The starting design is a nanobody with no reliably predicted way of sitting on its target, a DNA-binding protein from Pseudomonadota (possibly a single domain of it).

Starting nanobody: EVQLVESGGGLVQPGGSLTLSCAASGFTVSKNFMAWYRQAPGKKRELVAGIFTTGSTLYMDSVKGRFTISRDNAKNSVYLQMNSLRAEDTAVYYCATIGFGGRGSRSGSISALWGQGTLVTVSS

Target: MSAKKDDSLDLCSIKTFAEMSGVSVEEAINWADSGAIPSMKLADFRMVNLARLRDDLLKGKTEFQPGDYSHV

Here is the predicted structure of the unmutated complex.
């Protein structure tokens, strides 16, 4: 892993993801629900899987389609 | 009418340095995920570096410690400082944003917006 000095998040709330990405919370919810971004339920909360997202970005993913992440 | 315009590419010797620039129009750089990608002939396009709205950065392993992504919010621009260049860094470099500042949720798809690219050649 390359994040030696940062406390890189592996998971974040939908709200935090929206802030980090510059999208509205409504857009982020719809992307998570459709599977266009990697998300999972943790207890009663839906979280964005930032570790998975960063890894896919580093592998060259440039398009995110509904269903790309259609599960936990 | 969203545009990204890269500049700063050129021919450089191994070990040399270049700074790439990307001027954005039609959207605000500081409110979007911005990235540099590169594509060498016959190879897949790969992420080089990215910067989130928070300023948090990511880099591919092979450029970590040599390349630095940054932005100037007043100039609505993103930069890639490339040091200790190697022959394998030869590629067309593209500035990109991956749809995060974009469209309403109805379509569900997220796609990259690209500049035209700037060629970096590191001759060994």
């Amino acid at each position: 892993m390359s994040a030696k000095k940062d406390d890189s998040l592996d998971l974040c709330s939908i709200k935090t993801f929206a802030e980090m990405s510059g999208v509205s919370v409504e857009e982020a919810i719809n992307w998570a629900d459709s599977g266009a971004i990697p998300s999972m339920k943790l207890a009663d909360f839906r979280m964005v899987n930032l570790a998975r997202l960063r890894d896919d970005l580093l592998k060259g993913k440039t398009e995110f389609q509904p269903g790309d992440y259609s599960h936990v | 009418e969203v545009q990204l315009v890269e500049s700063g590419g050129g021919l450089v010797q191994p070990g040399g340095s270049l700074t790439l620039s990307c001027a954005a129009s039609g959207f605000t750089v500081s409110k979007n995920f911005m990235a540099w990608y590169r594509q060498a002939p016959g190879k897949k396009r790969e992420l080089v570096a990215g910067i989130f709205t928070t300023g948090s950065t990511l880099y591919m392993d092979s450029v970590k410690g040599r390349f630095t992504i940054s932005r100037d919010n007043a100039k609505n621009s993103v930069y890639l400082q490339m040091n200790s260049l190697r022959a394998e860094d030869t590629a067309v470099y593209y500035c990109a944003t991956i749809g995060f500042g974009g469209r309403g949720s109805r379509s569900g798809s997220i796609s990259a917006l690209w500049g035209q690219g700037t060629l970096v050649t590191v001759s060994s």

All structures here are computed, and each outcome is a prediction from the modelled interface, not a measurement. Residues are numbered sequentially along each chain, not by an antibody scheme. Each candidate mutates the running best, initially the starting nanobody.

Next to the running best, the candidate changing asparagine 32 to glutamine is predicted to bind about equally well. This mutation lengthens an amide side chain in CDR1, the first binding loop. Neither version settles into a dependable pose, so contacts cannot be compared, and Asn32 stays.

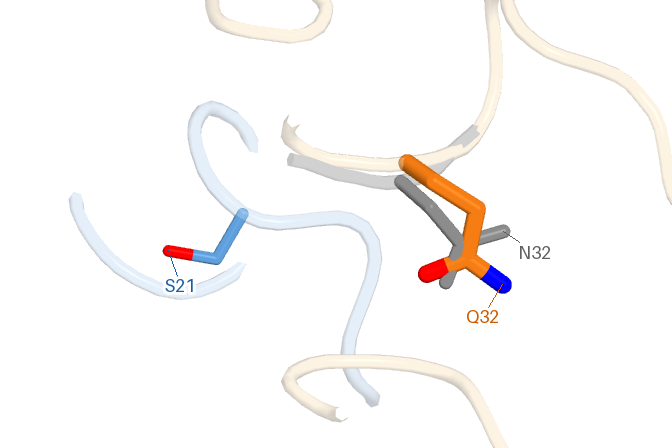
Asparagine 32 to glutamine near target Ser21, with the old side chain gray, the new one orange and the target blue. These views use one predicted model apiece and draw its polar contacts as dashes; the discussion ignores those that don't recur across predictions.

With phenylalanine 100 to aspartate and serine 111 to asparagine in place, the binder is predicted to underperform the running best. Trading an aromatic ring for a charge in CDR3 may remove useful nonpolar surface, but there is no trustworthy pose to check. Both mutations are dropped.

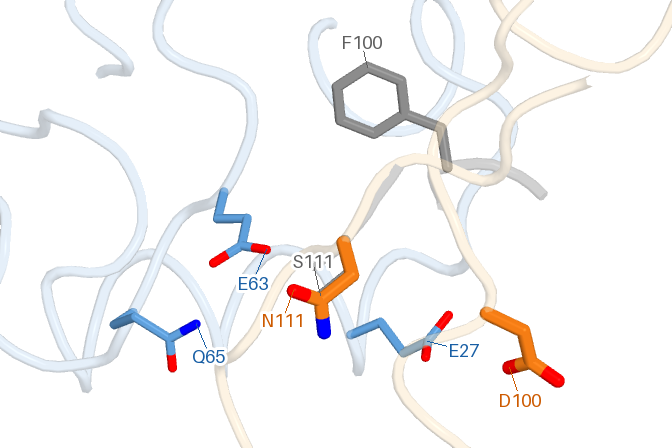
Phenylalanine 100 to aspartate and serine 111 to asparagine, with target Glu27, Glu63 and Gln65.

Upon mutating arginine 103 to phenylalanine and serine 111 to aspartate, the complex is expected to form about as readily. CDR3 becomes more negative, yet the binder's placement remains uncertain. The starting design stays.

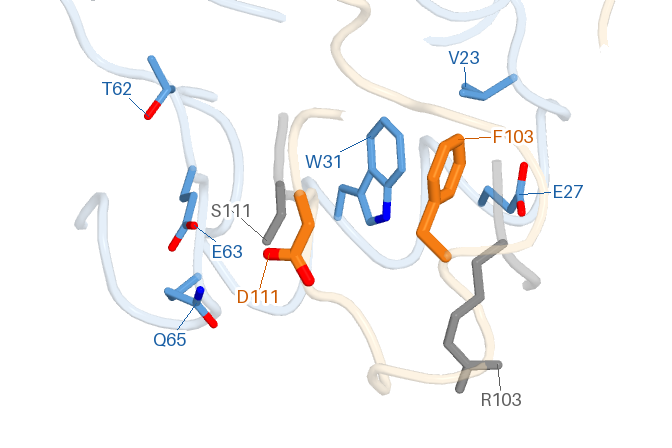
Arginine 103 to phenylalanine and serine 111 to aspartate, with target Glu27, Trp31, Thr62 and Glu63.

Should threonine 53 to histidine and leucine 58 to isoleucine be adopted, the target is predicted to be held about equally tightly. These CDR2 mutations also leave the pose unresolved, and neither is kept.

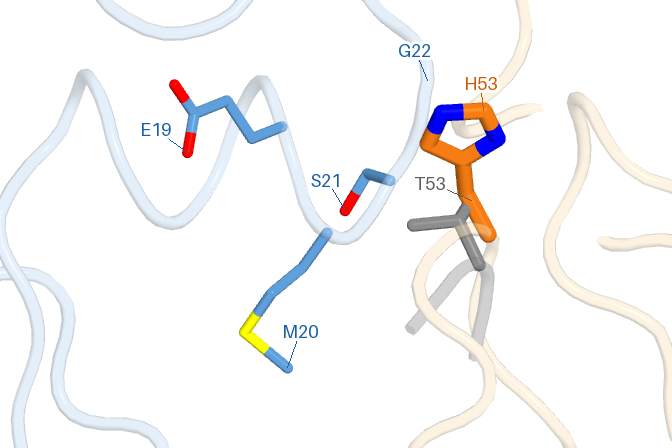
Threonine 53 to histidine, with target Glu19, Met20, Ser21 and Gly22.

Swap glycine 108 to phenylalanine and the nanobody ends up a stronger predicted binder. A credible pose emerges, with Phe108 in CDR3 resting against target Trp31, Ile37 and Phe64 and sharing a backbone hydrogen bond with Phe64. The ring probably anchors the loop on a hydrophobic patch that glycine cannot cover. This becomes the running best.

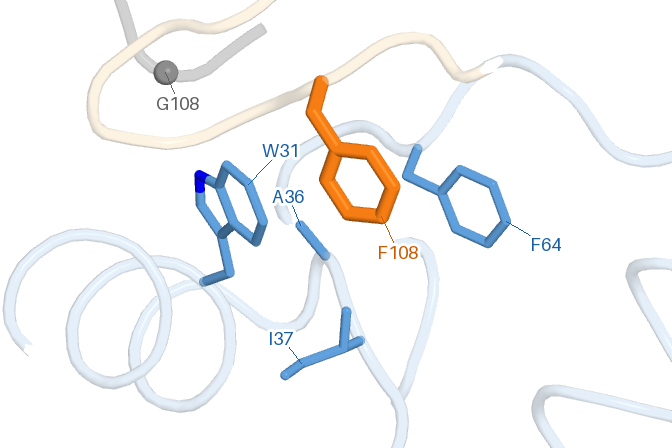
Glycine 108 to phenylalanine, with target Trp31, Ala36, Ile37 and Phe64.

Next to the running best, the candidate combining arginine 103 to glutamate, phenylalanine 108 to tyrosine and serine 111 to glycine is predicted to bind far worse. Binder Arg103 lies against target Val23 and Trp31 and forms a salt bridge with Glu27, which glutamate would likely repel. Tyrosine also brings a hydroxyl to the hydrophobic patch. The pose becomes uncertain, no single mutation can be blamed, and all are discarded.

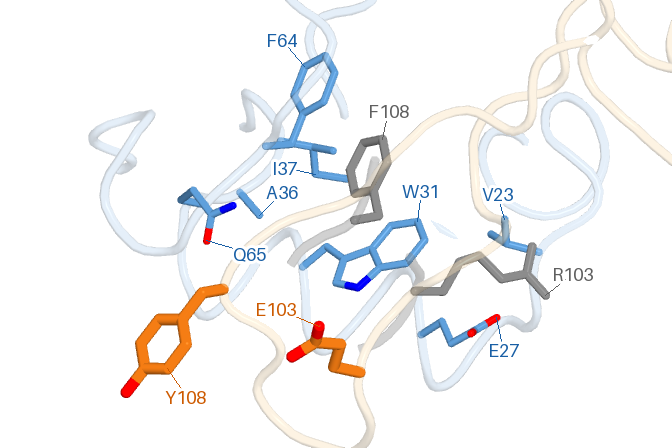
Arginine 103 to glutamate and phenylalanine 108 to tyrosine, with target Val23, Glu27, Trp31, Ile37 and Phe64.

With threonine 54 to serine and phenylalanine 108 to asparagine in place, the modelled binder falls behind the running best. It loses its defined pose, plausibly because a small amide cannot replace the ring against target Trp31, Ile37 and Phe64, though the CDR2 mutation may contribute too. Neither is kept.

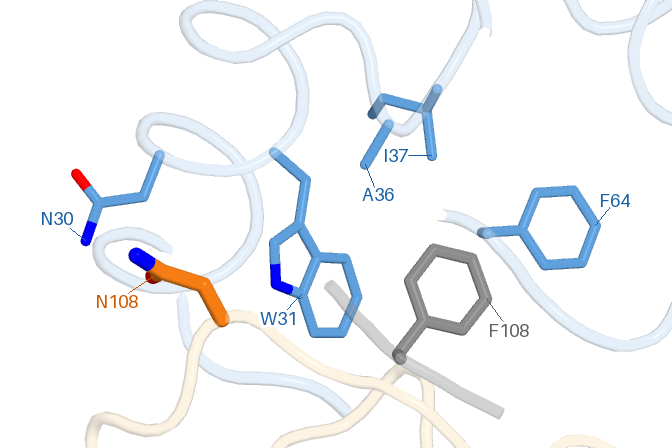
Phenylalanine 108 to asparagine, with target Trp31, Ile37 and Phe64.

Upon mutating threonine 54 to serine and serine 107 to glycine, the complex is predicted to form less readily. Beforehand, binder Thr54 grazes target Met20 and binder Ser107 leans on target Gln65. Trimming both leaves no reliable placement, and the pair is dropped.

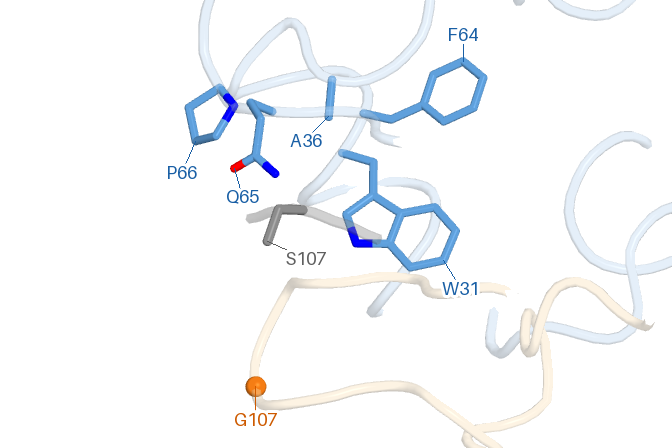
Serine 107 to glycine, with target Trp31, Phe64, Gln65 and Pro66.

Should phenylalanine 108 to valine and serine 111 to tyrosine be adopted, the target is expected to be held far more weakly. Valine is hydrophobic but may be too short to span the patch around target Trp31, while tyrosine adds bulk where serine makes no lasting contact. The pose is again unclear, and the running best stands.

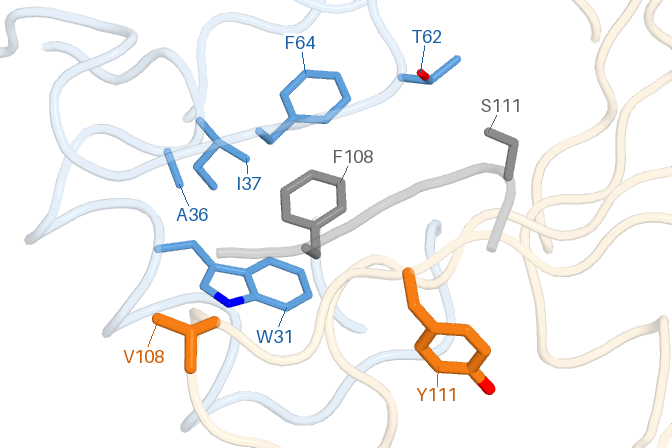
Phenylalanine 108 to valine and serine 111 to tyrosine, with target Trp31, Ile37, Thr62 and Phe64.

Swap threonine 54 to serine alone and the nanobody ends up a weaker predicted binder. Removing a methyl group ends the light touch on target Met20, suggesting that even this marginal contact matters. It may also partly explain the earlier pairs containing this mutation. Thr54 stays.

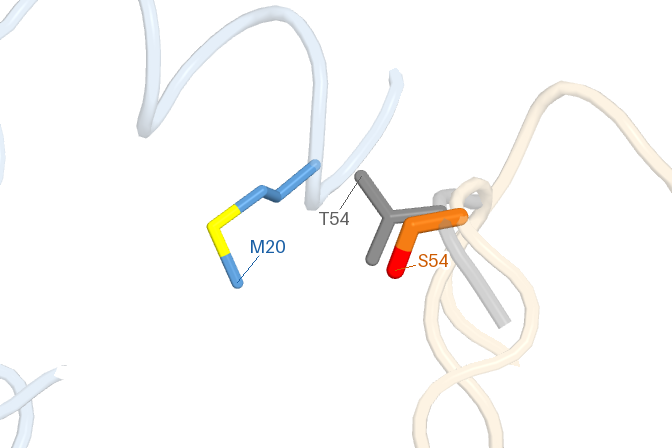
Threonine 54 to serine, with target Met20.

Next to the running best, the candidate with phenylalanine 52 to tryptophan, phenylalanine 108 to asparagine and serine 111 to threonine is predicted to bind better. In CDR2, the larger Trp52 reaches beyond target Met20 to Ser21 and Leu57. Binder Asn108 sits against target Pro66, off the hydrophobic patch, and binder Thr111 meets target Glu63.

The whole pose shifts. Binder Ile98 gains target Phe64, and binder Phe100 gains target Phe17 and Ser21. In exchange, binder Phe33 loses its backbone hydrogen bond to target Ser21, and binder Arg103 loses its Glu27 salt bridge and Trp31 contact. This rearrangement may be why asparagine is now tolerated at 108, although credit belongs to the set. All three mutations are carried forward.

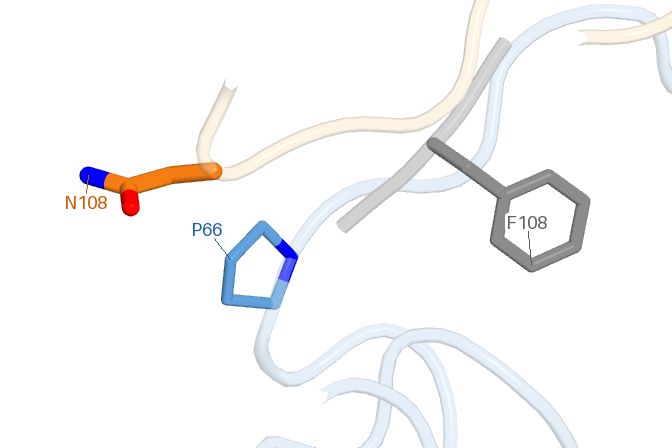
Phenylalanine 108 to asparagine, with target Pro66.

With serine 107 to glycine and serine 109 to threonine in place, the binder is predicted to outbind the running best. Position 109 trades a hydrogen bond to target Gln65 for packing against Glu63 and Gln65. Position 107 has no persistent contact in this pose, perhaps explaining why glycine is acceptable here despite belonging to a weaker candidate earlier. Both mutations are kept.

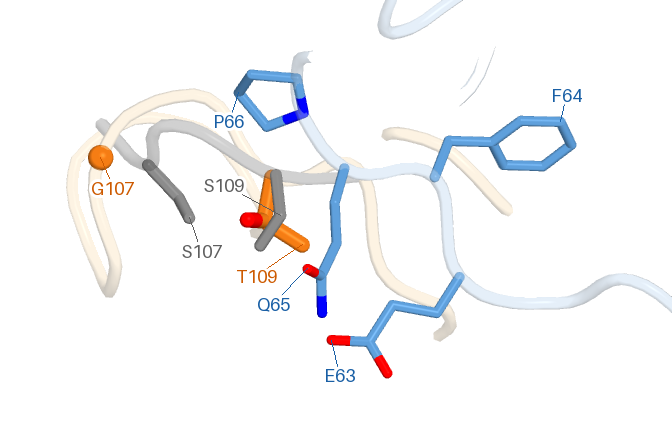
Serine 107 to glycine and serine 109 to threonine, with target Glu63, Phe64, Gln65 and Pro66.

Upon mutating threonine 57 to arginine and threonine 109 to tryptophan, the complex is expected to form less readily. Trp109 only skims target Trp31, Ala36, Phe64, Gln65 and Pro66, suggesting it is too large to nestle against Glu63 and Gln65. Position 57 makes no steady contact either way, though its new charge could matter. Both are dropped.

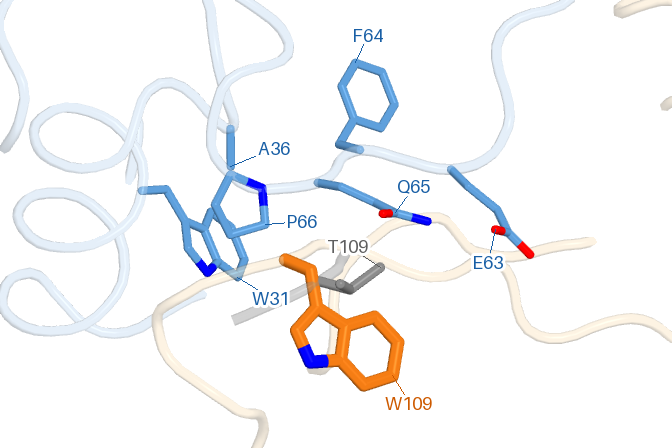
Threonine 109 to tryptophan, with target Trp31, Ala36 and Glu63 through Pro66.

Should arginine 103 to valine and threonine 109 to serine be adopted, the target is predicted to be held about equally tightly. Binder Arg103 now only brushes target Glu27, so there seems little to lose. Ser109 gives up packing but regains its hydrogen bond to target Gln65, and binder Ala112 adds a backbone hydrogen bond with target Thr62, possibly compensating. The running best is unchanged.

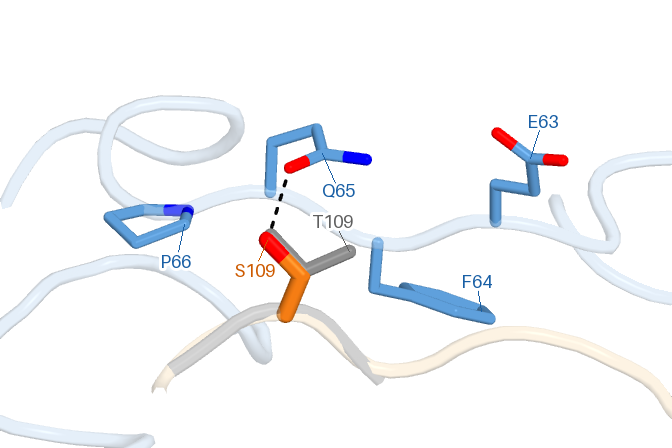
Threonine 109 to serine, with target Glu63, Phe64, Gln65 and Pro66.

Swap threonine 53 to alanine and threonine 109 to isoleucine, and the nanobody ends up a stronger predicted binder. Ala53 gives up threonine's hydrogen bonds to the backbone of target Glu19 and Met20, and its Ser21 contact, but keeps its own backbone bond and packing with Met20. Binder Gly101 gains a backbone hydrogen bond with target Ser21, and Ile109 still rests on target Glu63 and Gln65. Alanine may allow closer seating, while isoleucine may suit the carbon stems of those polar side chains. Both are carried forward.

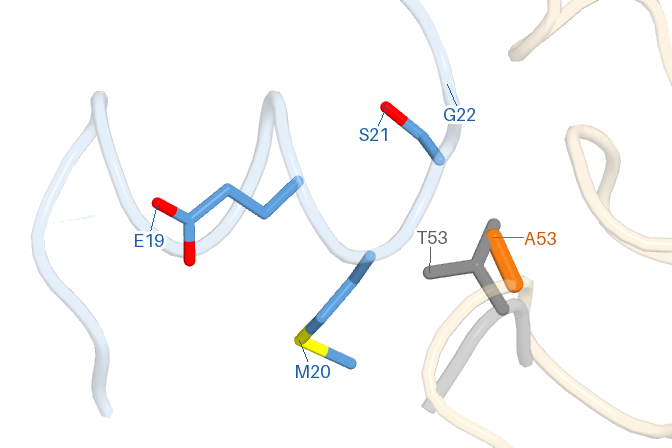
Threonine 53 to alanine, with target Glu19, Met20, Ser21 and Gly22.

Next to the running best, the candidate changing alanine 53 to histidine is predicted to bind far worse. Locally, His53 keeps the interactions with target Met20 and even adds Ser21. Elsewhere, binder Leu58 loses target Arg54, and binder Phe100 loses target Phe17 and Ser21, so the ring probably props the interface open. Histidine's earlier appearance, in a neutral pair, came with no settled pose to disturb. Ala53 stays.

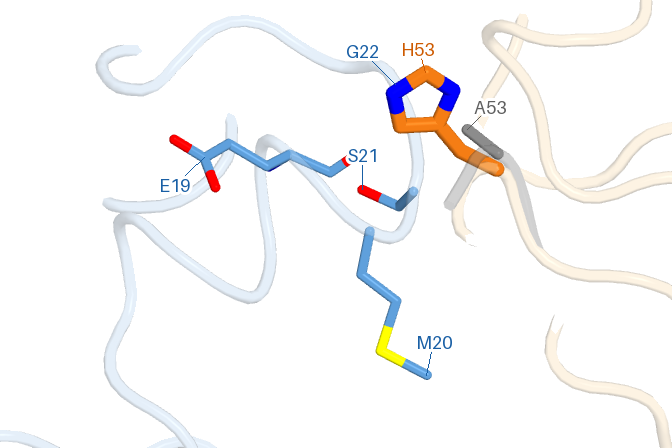
Alanine 53 to histidine, with target Glu19, Met20, Ser21 and Gly22.

The best design overall is: EVQLVESGGGLVQPGGSLTLSCAASGFTVSKNFMAWYRQAPGKKRELVAGIWATGSTLYMDSVKGRFTISRDNAKNSVYLQMNSLRAEDTAVYYCATIGFGGRGSRGNIITALWGQGTLVTVSS

It carries Trp52, Ala53, Gly107, Asn108, Ile109 and Thr111. It is predicted to bind far better than the start, with moderate confidence in the modelled interface.

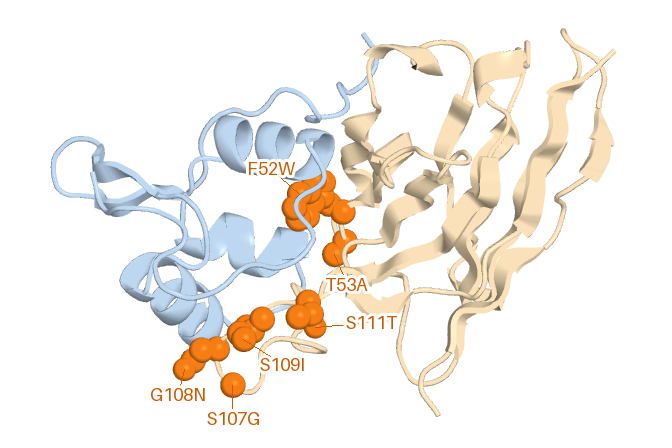
The final complex, with the target pale blue, the binder pale orange and side chains that differ from the start as orange spheres.

For this target, the predictions favor broad hydrophobic packing secured by backbone hydrogen bonds. Large aromatics suit binder positions 52 and 100, which together cover target Phe17, Met20, Ser21, Trp31, Leu53, Leu57 and Phe64. Binder Ile98 and Ile110 add aliphatic packing on target Phe64, binder Phe33, Leu47 and Leu58 line the target helix spanning Arg54 to Leu58, and framework Tyr37 and Trp114 meet target Thr62. The backbones of binder Ala53, Gly101 and Ile110 pair with target Met20, Ser21 and Phe64, respectively.

Around that core, the predictions favor a small residue at binder position 53, threonine at 54 and a medium, branched side chain at 109. They disfavor bulk at 53, serine at 54 and probably a large ring at 109. Preferences at 103 and 108 appear to depend on the pose, so contacts there deserve a fresh look whenever the binder shifts.